Engineer: What surface does this nanobody cover? Its target is a DUF982 domain-containing protein from Mesorhizobium.

Target sequence: MTDRKSFDSPVKLQVGGDKTLRTVKSVEGACEVLIDWPHARRGPFYQSAREVVEAAIAGTATPQQAREAFAALAAHAGVIVDE

Starting nanobody: QVQLVESGGGLVQAGGSLRLSCAASGNIRSFYFMGWYRQTPGSQRELVATILRLPGSGAGNTNYVDSVKGRFTISGDNAKNTVYLQMSSLKPEDTAVYYCNLFQWDSSRGRYANYWGQGTQVTVSS

Modelled complex:
Amino acid sequence: MTDRKSFDSPVKLQVGGDKTLRTVKSVEGACEVLIDWPHARRGPFYQSAREVVEAAIAGTATPQQAREAFAALAAHAGVIVDE
Amino acid sequence: QVQLVESGGGLVQAGGSLRLSCAASGNIRSFYFMGWYRQTPGSQRELVATILRLPGSGAGNTNYVDSVKGRFTISGDNAKNTVYLQMSSLKPEDTAVYYCNLFQWDSSRGRYANYWGQGTQVTVSS
Repeated sequence: MTDRKSFDSPVKLQVGGDKTLRTVKSVEGACEVLIDWPHARRGPFYQSAREVVEAAIAGTATPQQAREAFAALAAHAGVIVDE
Repeated sequence: QVQLVESGGGLVQAGGSLRLSCAASGNIRSFYFMGWYRQTPGSQRELVATILRLPGSGAGNTNYVDSVKGRFTISGDNAKNTVYLQMSSLKPEDTAVYYCNLFQWDSSRGRYANYWGQGTQVTVSS
């Protein structure tokens, strides 16, 4: 199951107060980050990304669509790490 | 370059309706967020509604802040890179400058970029 939900390129972001680097390679990995997303920062952009990630789990969106929505959320939140 | 052109603002009585339009032109990607923000004097610009465009059908979505849910509807015409904000049941507290926003990947800089329109005034009188 996890191989079919892999991203074509990883999303790197800094999480937590110590800004630990997280490399997210899959829809499941994105879901794990979203579960821990701060409640105070769950506005419309978060909701949009979560819906696409959930659609990818359900097979109604592609892993690459989920990757793009997740990366955009991370960038919008200012936590994405550029390569 | 990306350019955003808003229209449709104006003066309306409480309980009334307005429809805002925003046309995007230039280097528009197949994946982007578009949306509407609003700002009153002395406050930060606040997100009102978003619409997500994904390549392919069936996976895009819309989302709203709680204060406008059930009253505002964002929609889009992907062929024209245009989004609309249908505002109904308007209240005096909706008075603001409304700005169109586009948020998409900029591959030349390796980062996401925001683009903004010039803003359109919406005034709701009691």

Analyst: It covers a mostly helical face. One stretch presents Pro44, Phe45, Ser48, Glu51 and Val52, and another Gln65, Glu68, Ala69, Ala71, Ala72, Ala75 and His76. Numbering runs sequentially along each chain, without an antibody scheme. All structures and effects here are computed, not measured in experiments. Mutations are always in the binder, and each mutant is compared with the parent, the best design so far.

Engineer: What about F31S, T50S, P55E and F103L together?

Analyst: On the target, Phe31 covers Glu68, Ala69 and Ala72, Thr50 meets Pro44, and Pro55's backbone hydrogen-bonds to Gln65. Phe103 lies against target Phe45, Ala72, Ala75 and His76. Predicted affinity decreases sharply, and no reliable complex emerges. Losing both rings probably strips away hydrophobic contact, though no single mutation can be blamed.

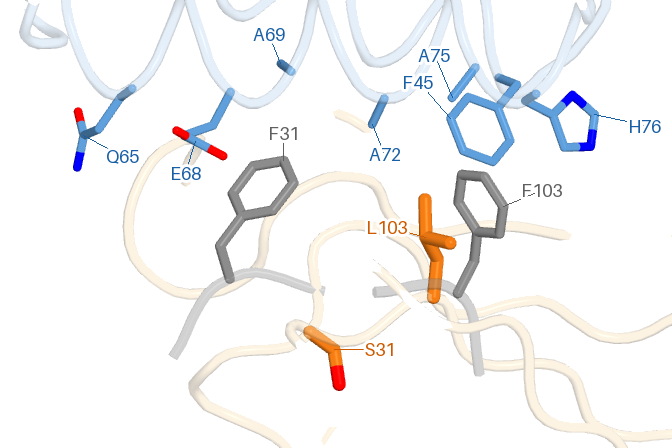
F103L and F31S overlaid on the parent's pose near Phe45, Glu68 and Ala72, with old side chains gray, new ones orange and target residues blue. In every panel, a dashed line is a polar contact in that particular model; the discussion ignores those that don't recur across predictions.

Engineer: And F31Y, L54N, P55S and Y112W? Besides Phe31 and Pro55, that changes Leu54, against target Val52 and Gln65, and Tyr112, which hydrogen-bonds to target Glu68 and covers Ala71, Ala72 and Ala75.

Analyst: This is a poorer predicted binder. Tyr31 shifts toward target Gln64 and Gln65, Asn54 only grazes Gln65, and Ser55 loses its hold. Trp112 reaches target Ile80 but drops the Glu68 bond. The lost hydrogen bonds and leucine contact may outweigh the gains.

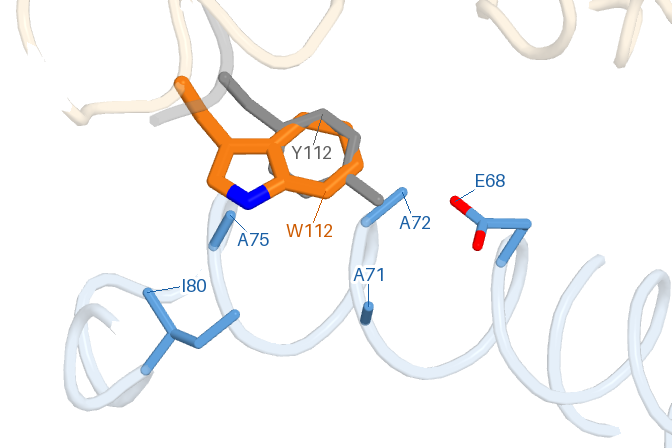
Y112W with target Glu68, Ala71, Ala72, Ala75 and Ile80.

Engineer: How does F31W with F33Y fare? Phe33, Phe31's neighbor in CDR1, rests against target Phe45, Ser48 and Ala72.

Analyst: The modelled interaction gets much weaker, leaving the binder's placement uncertain. Both side chains stay aromatic but grow and gain a polar group, which this close-fitting surface may not accommodate.

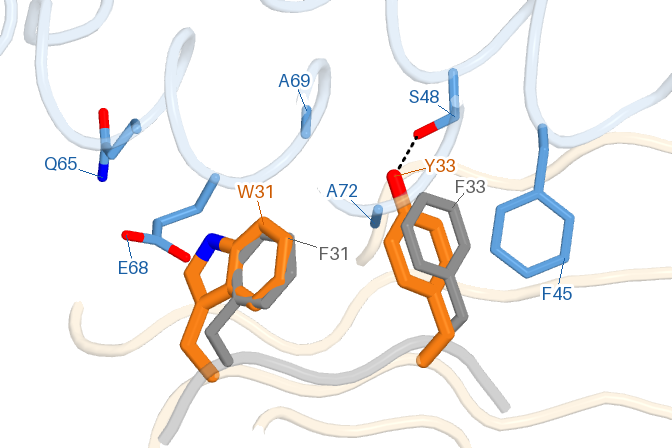
F33Y and F31W near target Phe45, Ser48, Glu68 and Ala72.

Engineer: Suppose F33L accompanies Y112W, changing the rings at target Phe45 and over the alanines?

Analyst: Predicted binding is greatly reduced, with no dependable pose. Trp112 still allowed a defined complex earlier, so suspicion falls on Leu33 or the pairing.

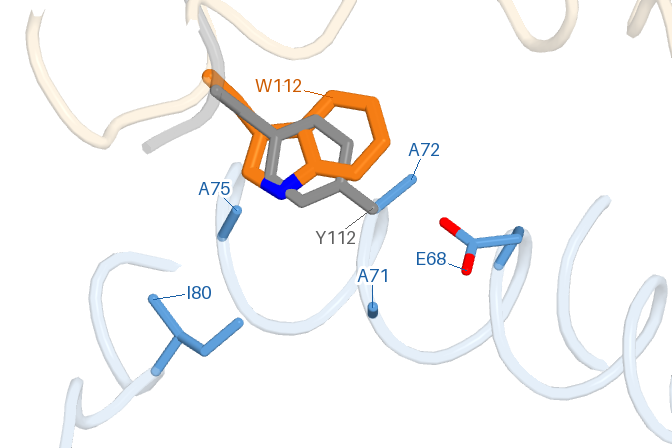
Y112W beside target Glu68, the alanines and Ile80.

Engineer: What happens with F31R, F33W, L52N and L54M? Alongside the CDR1 rings and Leu54, this replaces Leu52, which lightly brushes target Ser48, Val52 and Ala69.

Analyst: It is predicted to bind far more weakly, and its orientation is unresolved. Added charge, bulk and polarity could each disturb this largely nonpolar contact.

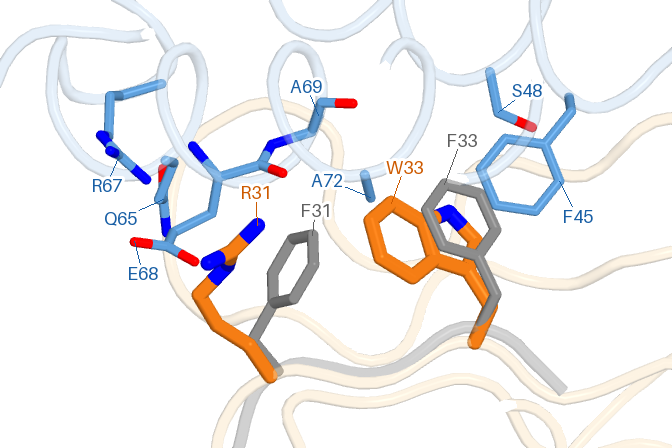
F33W and F31R superimposed on the parent's pose near target Phe45, Glu68 and Ala72.

Engineer: What of W105Y and G110R in CDR3? Trp105 has no persistent target contact, and Gly110 just skims target Asp82.

Analyst: Predicted affinity increases, making this the parent. Tyr105 also lacks a steady partner, and Arg110 only skims Asp82. A positive charge may suit the target's acidic tail, but the contacts don't explain the gain.

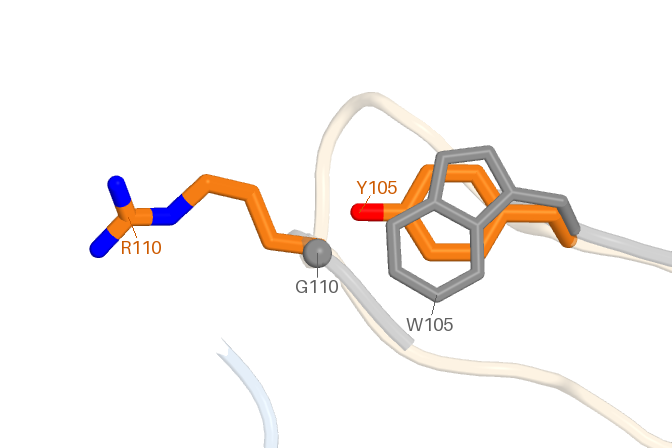
G110R and W105Y, with no target residue near enough to draw.

Engineer: How about S57A and F103V? Ser57 makes no regular contact, while Phe103 spans target Phe45, Ala72, Ala75 and His76.

Analyst: This mutant is a much poorer predicted binder, without a trustworthy pose. Valine is probably too short to bridge the two helical stretches as the ring does.

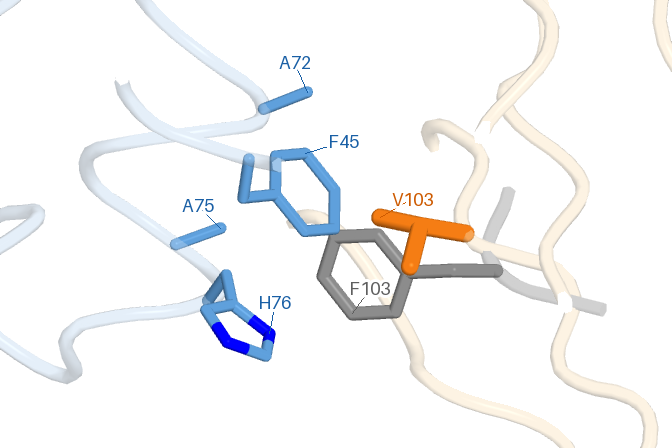
F103V with target Phe45, Ala72, Ala75 and His76.

Engineer: And S57K with Y112L, changing that free serine and the tyrosine over target Ala71, Ala72 and Ala75?

Analyst: Predicted affinity falls steeply, and the model cannot place the binder reliably. Alanines leave a shallow surface that a flat ring may cover better than leucine, although Lys57 could contribute.

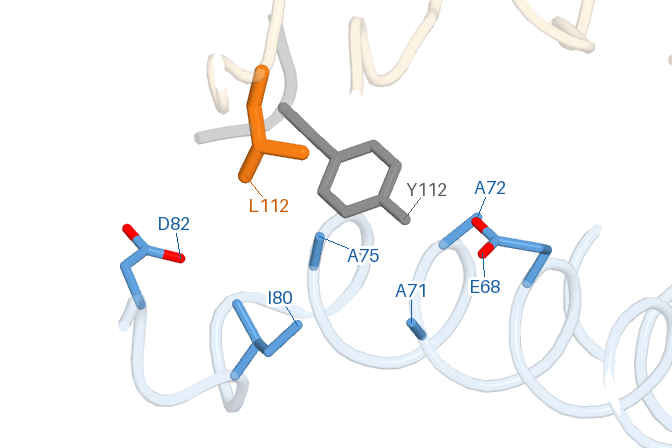
Y112L laid onto the parent's pose near target Ala71, Ala72 and Ala75.

Engineer: What do F31D and F103R do? Both original rings touch target Ala72, and Phe31 also meets Glu68.

Analyst: The modelled interaction becomes far weaker, with no clear docking arrangement. Aspartate might repel Glu68, and arginine would bring charge into a mostly hydrophobic site.

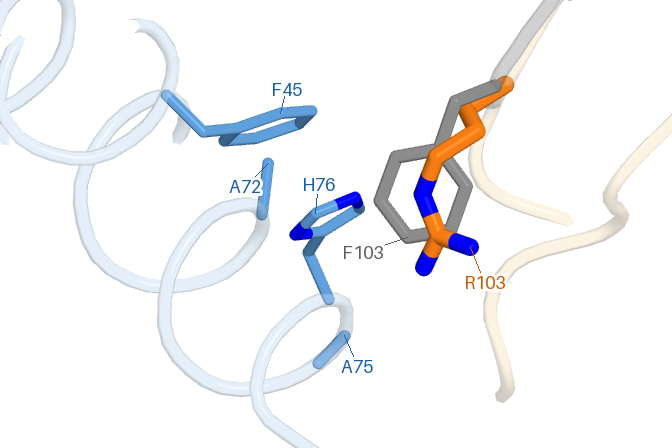
F103R overlaid on the parent's pose beside target Phe45, Ala72, Ala75 and His76.

Engineer: Consider L52D and L54V. In this parent both leucines only brush target Val52, with Leu54 also near Gln65.

Analyst: Predicted binding is severely reduced, and the pose is uncertain. Even light contacts may matter: aspartate is costly to shield from water, and valine has less reach. Either could also reshape CDR2.

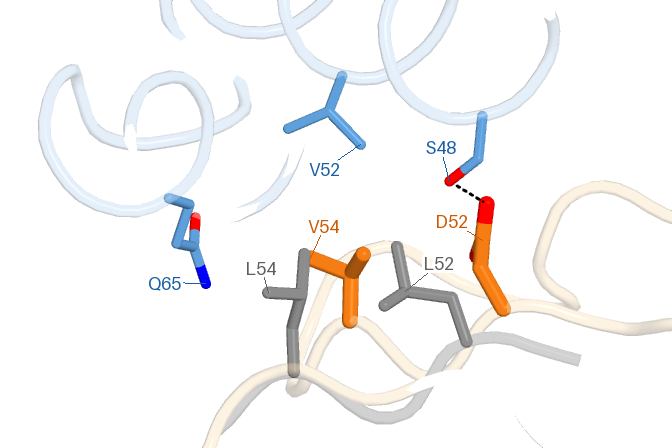
L54V and L52D near target Ser48, Val52 and Gln65.

Engineer: What about G56A and Y112R? Gly56 has no steady partner, and Tyr112 covers the target's alanines.

Analyst: The mutant is predicted to bind much more weakly, with no settled pose. Despite acidic target residues nearby, arginine seems a poor substitute for the ring. Losing glycine's flexibility may also count.

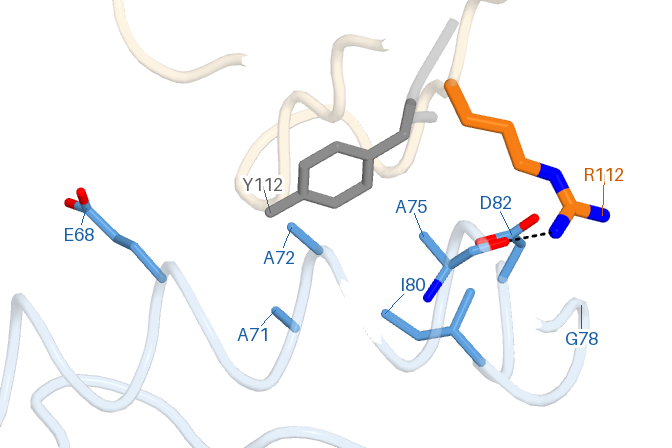
Y112R with target Glu68, Ala71, Ala72, Ala75 and Asp82.

Engineer: Then Y105W and Y112E, restoring tryptophan at a position without steady contact and putting an acid over those alanines?

Analyst: Predicted affinity decreases greatly, and no convincing complex forms. Trp105 was compatible with the starting pose, so Glu112 is the likelier cause, giving up nonpolar contact and adding negative charge near target Glu68.

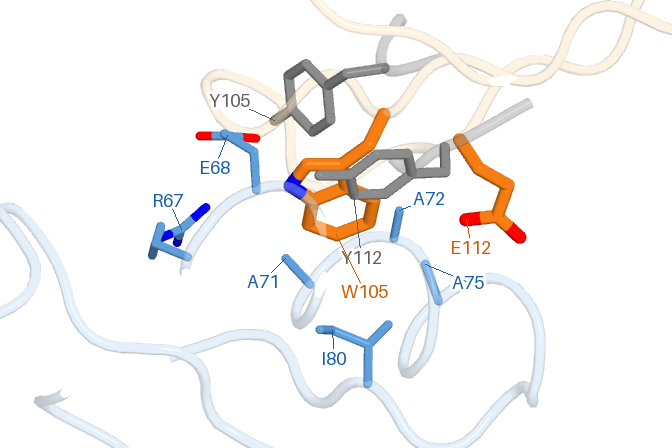
Y112E and Y105W near target Glu68, Ala71, Ala72 and Ala75.

Engineer: How do F33Y, L52H, G56H and R111Y fare? Phe33 meets target Phe45, Ser48 and Ala72, Leu52 grazes target Val52, Gly56 is free, and Arg111 skims target Asp82.

Analyst: They make a far poorer predicted binder whose position is undefined. Tyr33 again accompanies a large loss, perhaps through a buried hydroxyl, but the other mutations cloud that reading.

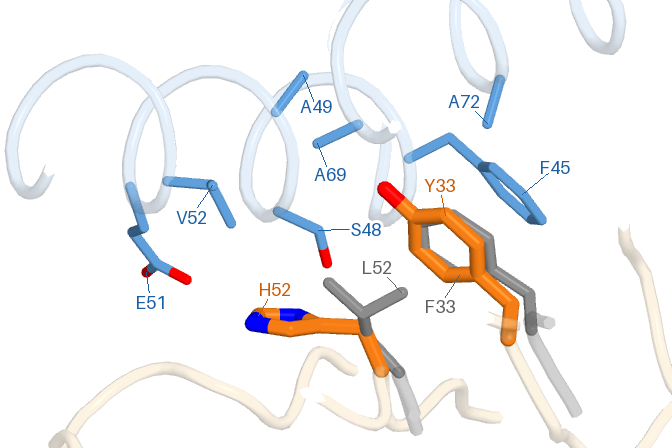
F33Y and L52H near target Phe45, Ser48, Val52 and Ala72.

Engineer: And F31G, L52K, R110H and Y112S? That alters the rings at target Glu68 and the alanines, plus light contacts with target Val52 and Asp82.

Analyst: The modelled interaction weakens drastically, leaving no credible pose. Glycine and serine probably cannot replace the surface those rings bury.

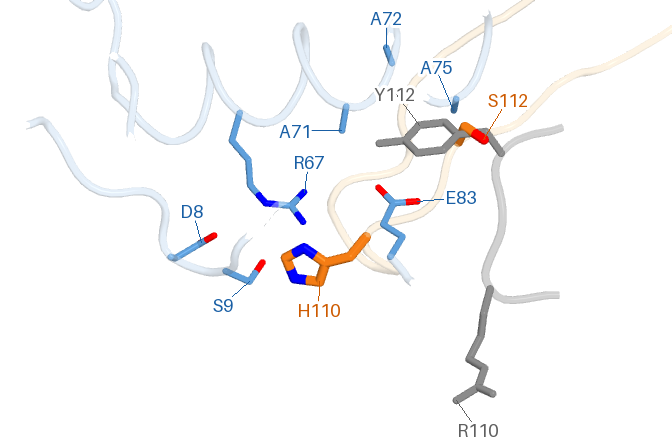
Y112S and R110H with target Ala71, Ala72, Ala75 and Glu83.

Engineer: What about T50I and R53P in CDR2? Thr50 now touches target Pro44 and Phe45, while Arg53 has no lasting contact.

Analyst: Predicted binding is improved, and both carry forward. Ile50 keeps the same partners, and Pro53 stays off the target. Tyr112 gains target Ile80, while Phe31 leaves Ala72, and the hydrogen bonds from Pro55 to target Gln65 and Asn63 to target Ser48 disappear. Isoleucine plausibly suits its nonpolar neighbors better than threonine, and proline may stiffen the loop.

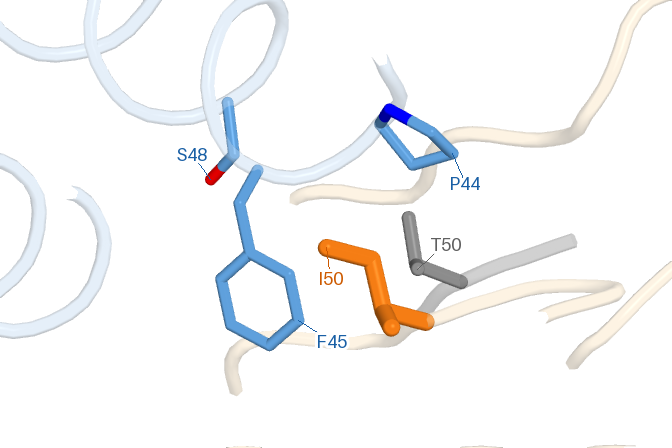
T50I with target Pro44, Phe45 and Ser48.

Engineer: What follows from Y32R and S57L, where neither original residue consistently touches the target?

Analyst: Predicted binding is essentially unchanged, so the parent stays. Neither new side chain finds a steady partner, which probably explains the tolerance.

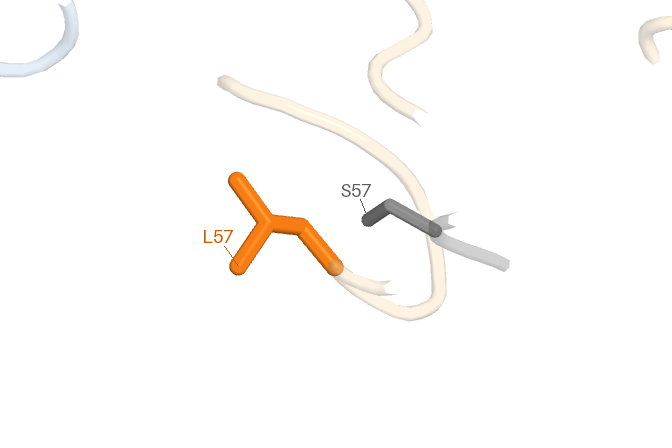
S57L, with no target residue close enough to show.

Engineer: Suppose Y32R and S57L come with F33I and A113V? Phe33 contacts target Phe45, Ser48 and Ala72, and Ala113 has no regular partner.

Analyst: This mutant is predicted to bind more tightly and becomes the parent. Ile33 retains only target Phe45, and Leu57 brushes target Ala55 and Thr60. Binder Leu52 settles against Ser48, Leu54 against Val52, and Asn63 regains its Ser48 bond, though binder Val65 leaves Pro44.

Since Y32R and S57L were neutral together, F33I or A113V probably makes the difference. Isoleucine may let CDR2 sit closer. Leu33 appeared in a much weaker predicted binder, so branching or context may matter beyond size.

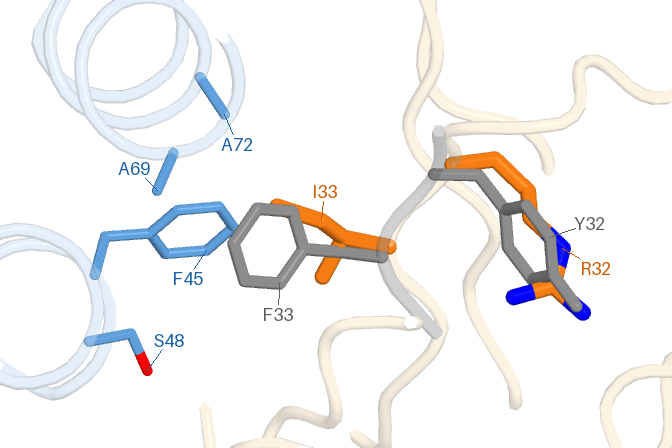
F33I and Y32R near target Phe45, Ser48, Ala69 and Ala72.

Engineer: How about I50L and F103Y? Ile50 touches target Pro44 and Phe45, and Phe103 still spans Phe45, Ala72, Ala75 and His76.

Analyst: Predicted affinity decreases, so neither is kept. Leu50 holds the same partners. Tyr103 adds a hydrogen bond to the target's His76 backbone but loses Ala75, and Tyr112 loses Ile80. The bond apparently fails to repay the altered fit, though Leu50 may share the blame.

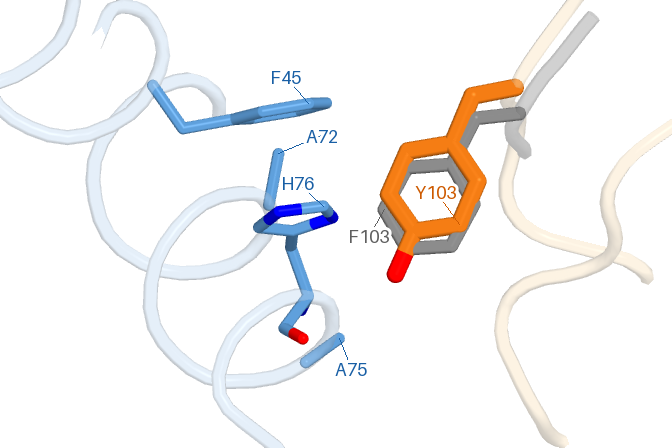
F103Y with target Phe45, Ala72, Ala75 and His76.

Engineer: And I33F with I50T, returning both isoleucines that touch target Phe45 to their starting residues?

Analyst: The modelled interaction gets much weaker, and the parent stands. Phe33 recovers target Ser48 and Ala72, Thr50 keeps Pro44 and Phe45, and Tyr112 bonds to Glu68 again. However, Leu52 and Asn63 lose their Ser48 contact and hydrogen bond, respectively, and Tyr112 leaves Ile80. The isoleucines matter as a pair, perhaps by seating their neighbors better.

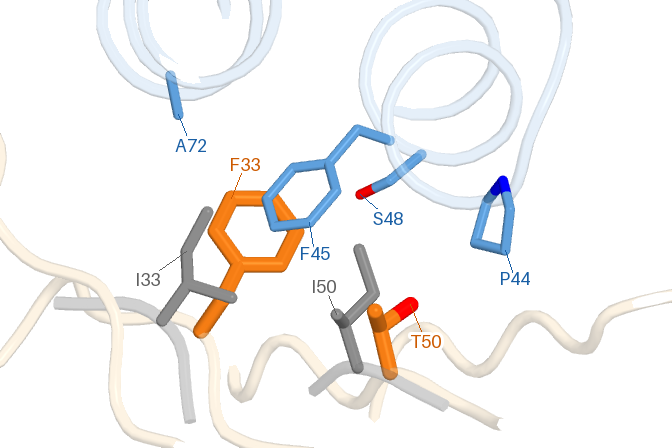
I33F and I50T with target Pro44, Phe45, Ser48 and Ala72.

Engineer: Which design comes out best overall?

Analyst: The one carrying Y32R, F33I, T50I, R53P, S57L, W105Y, G110R and A113V. It is a far better predicted binder than the start, with a confidently modelled interface.

Final sequence: QVQLVESGGGLVQAGGSLRLSCAASGNIRSFRIMGWYRQTPGSQRELVAIILPLPGLGAGNTNYVDSVKGRFTISGDNAKNTVYLQMSSLKPEDTAVYYCNLFQYDSSRRRYVNYWGQGTQVTVSS

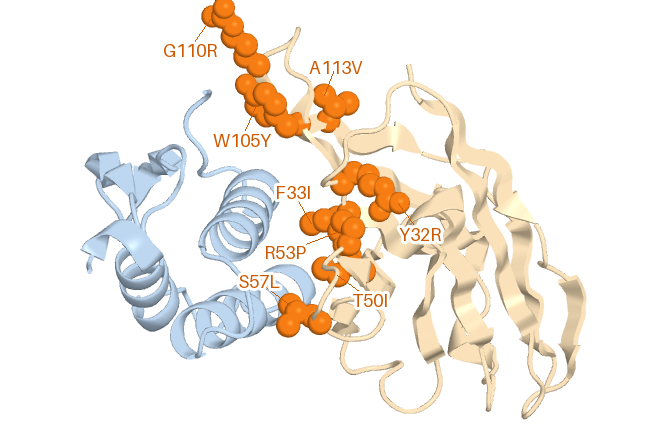
The final complex, with the target pale blue, the binder pale orange and side chains that differ from the start as orange spheres.

Engineer: So what does this target want from a binder?

Analyst: The predictions favor hydrophobic coverage around target Pro44 and Phe45, supplied by binder Ile33, Leu47 and Ile50. They favor aromatic rings over the target's alanines, with Phe103 bridging to Phe45 and His76, and Tyr112 reaching Ile80. Phe31 is best kept against target Glu68, as are Leu52 and Leu54 around target Ser48, Val52 and Ala69.

Polar groups complete the final model. Binder Asn61 and Asn63 hydrogen-bond to target Ser48 and Glu51, Pro55's backbone to Gln65, and Tyr105 to the Glu83 backbone.

The predictions disfavor small or charged replacements at binder positions 31, 103 and 112, polar ones at 52, and larger rings at 33. These mutations all came in combinations, so the pattern is firmer than any single assignment.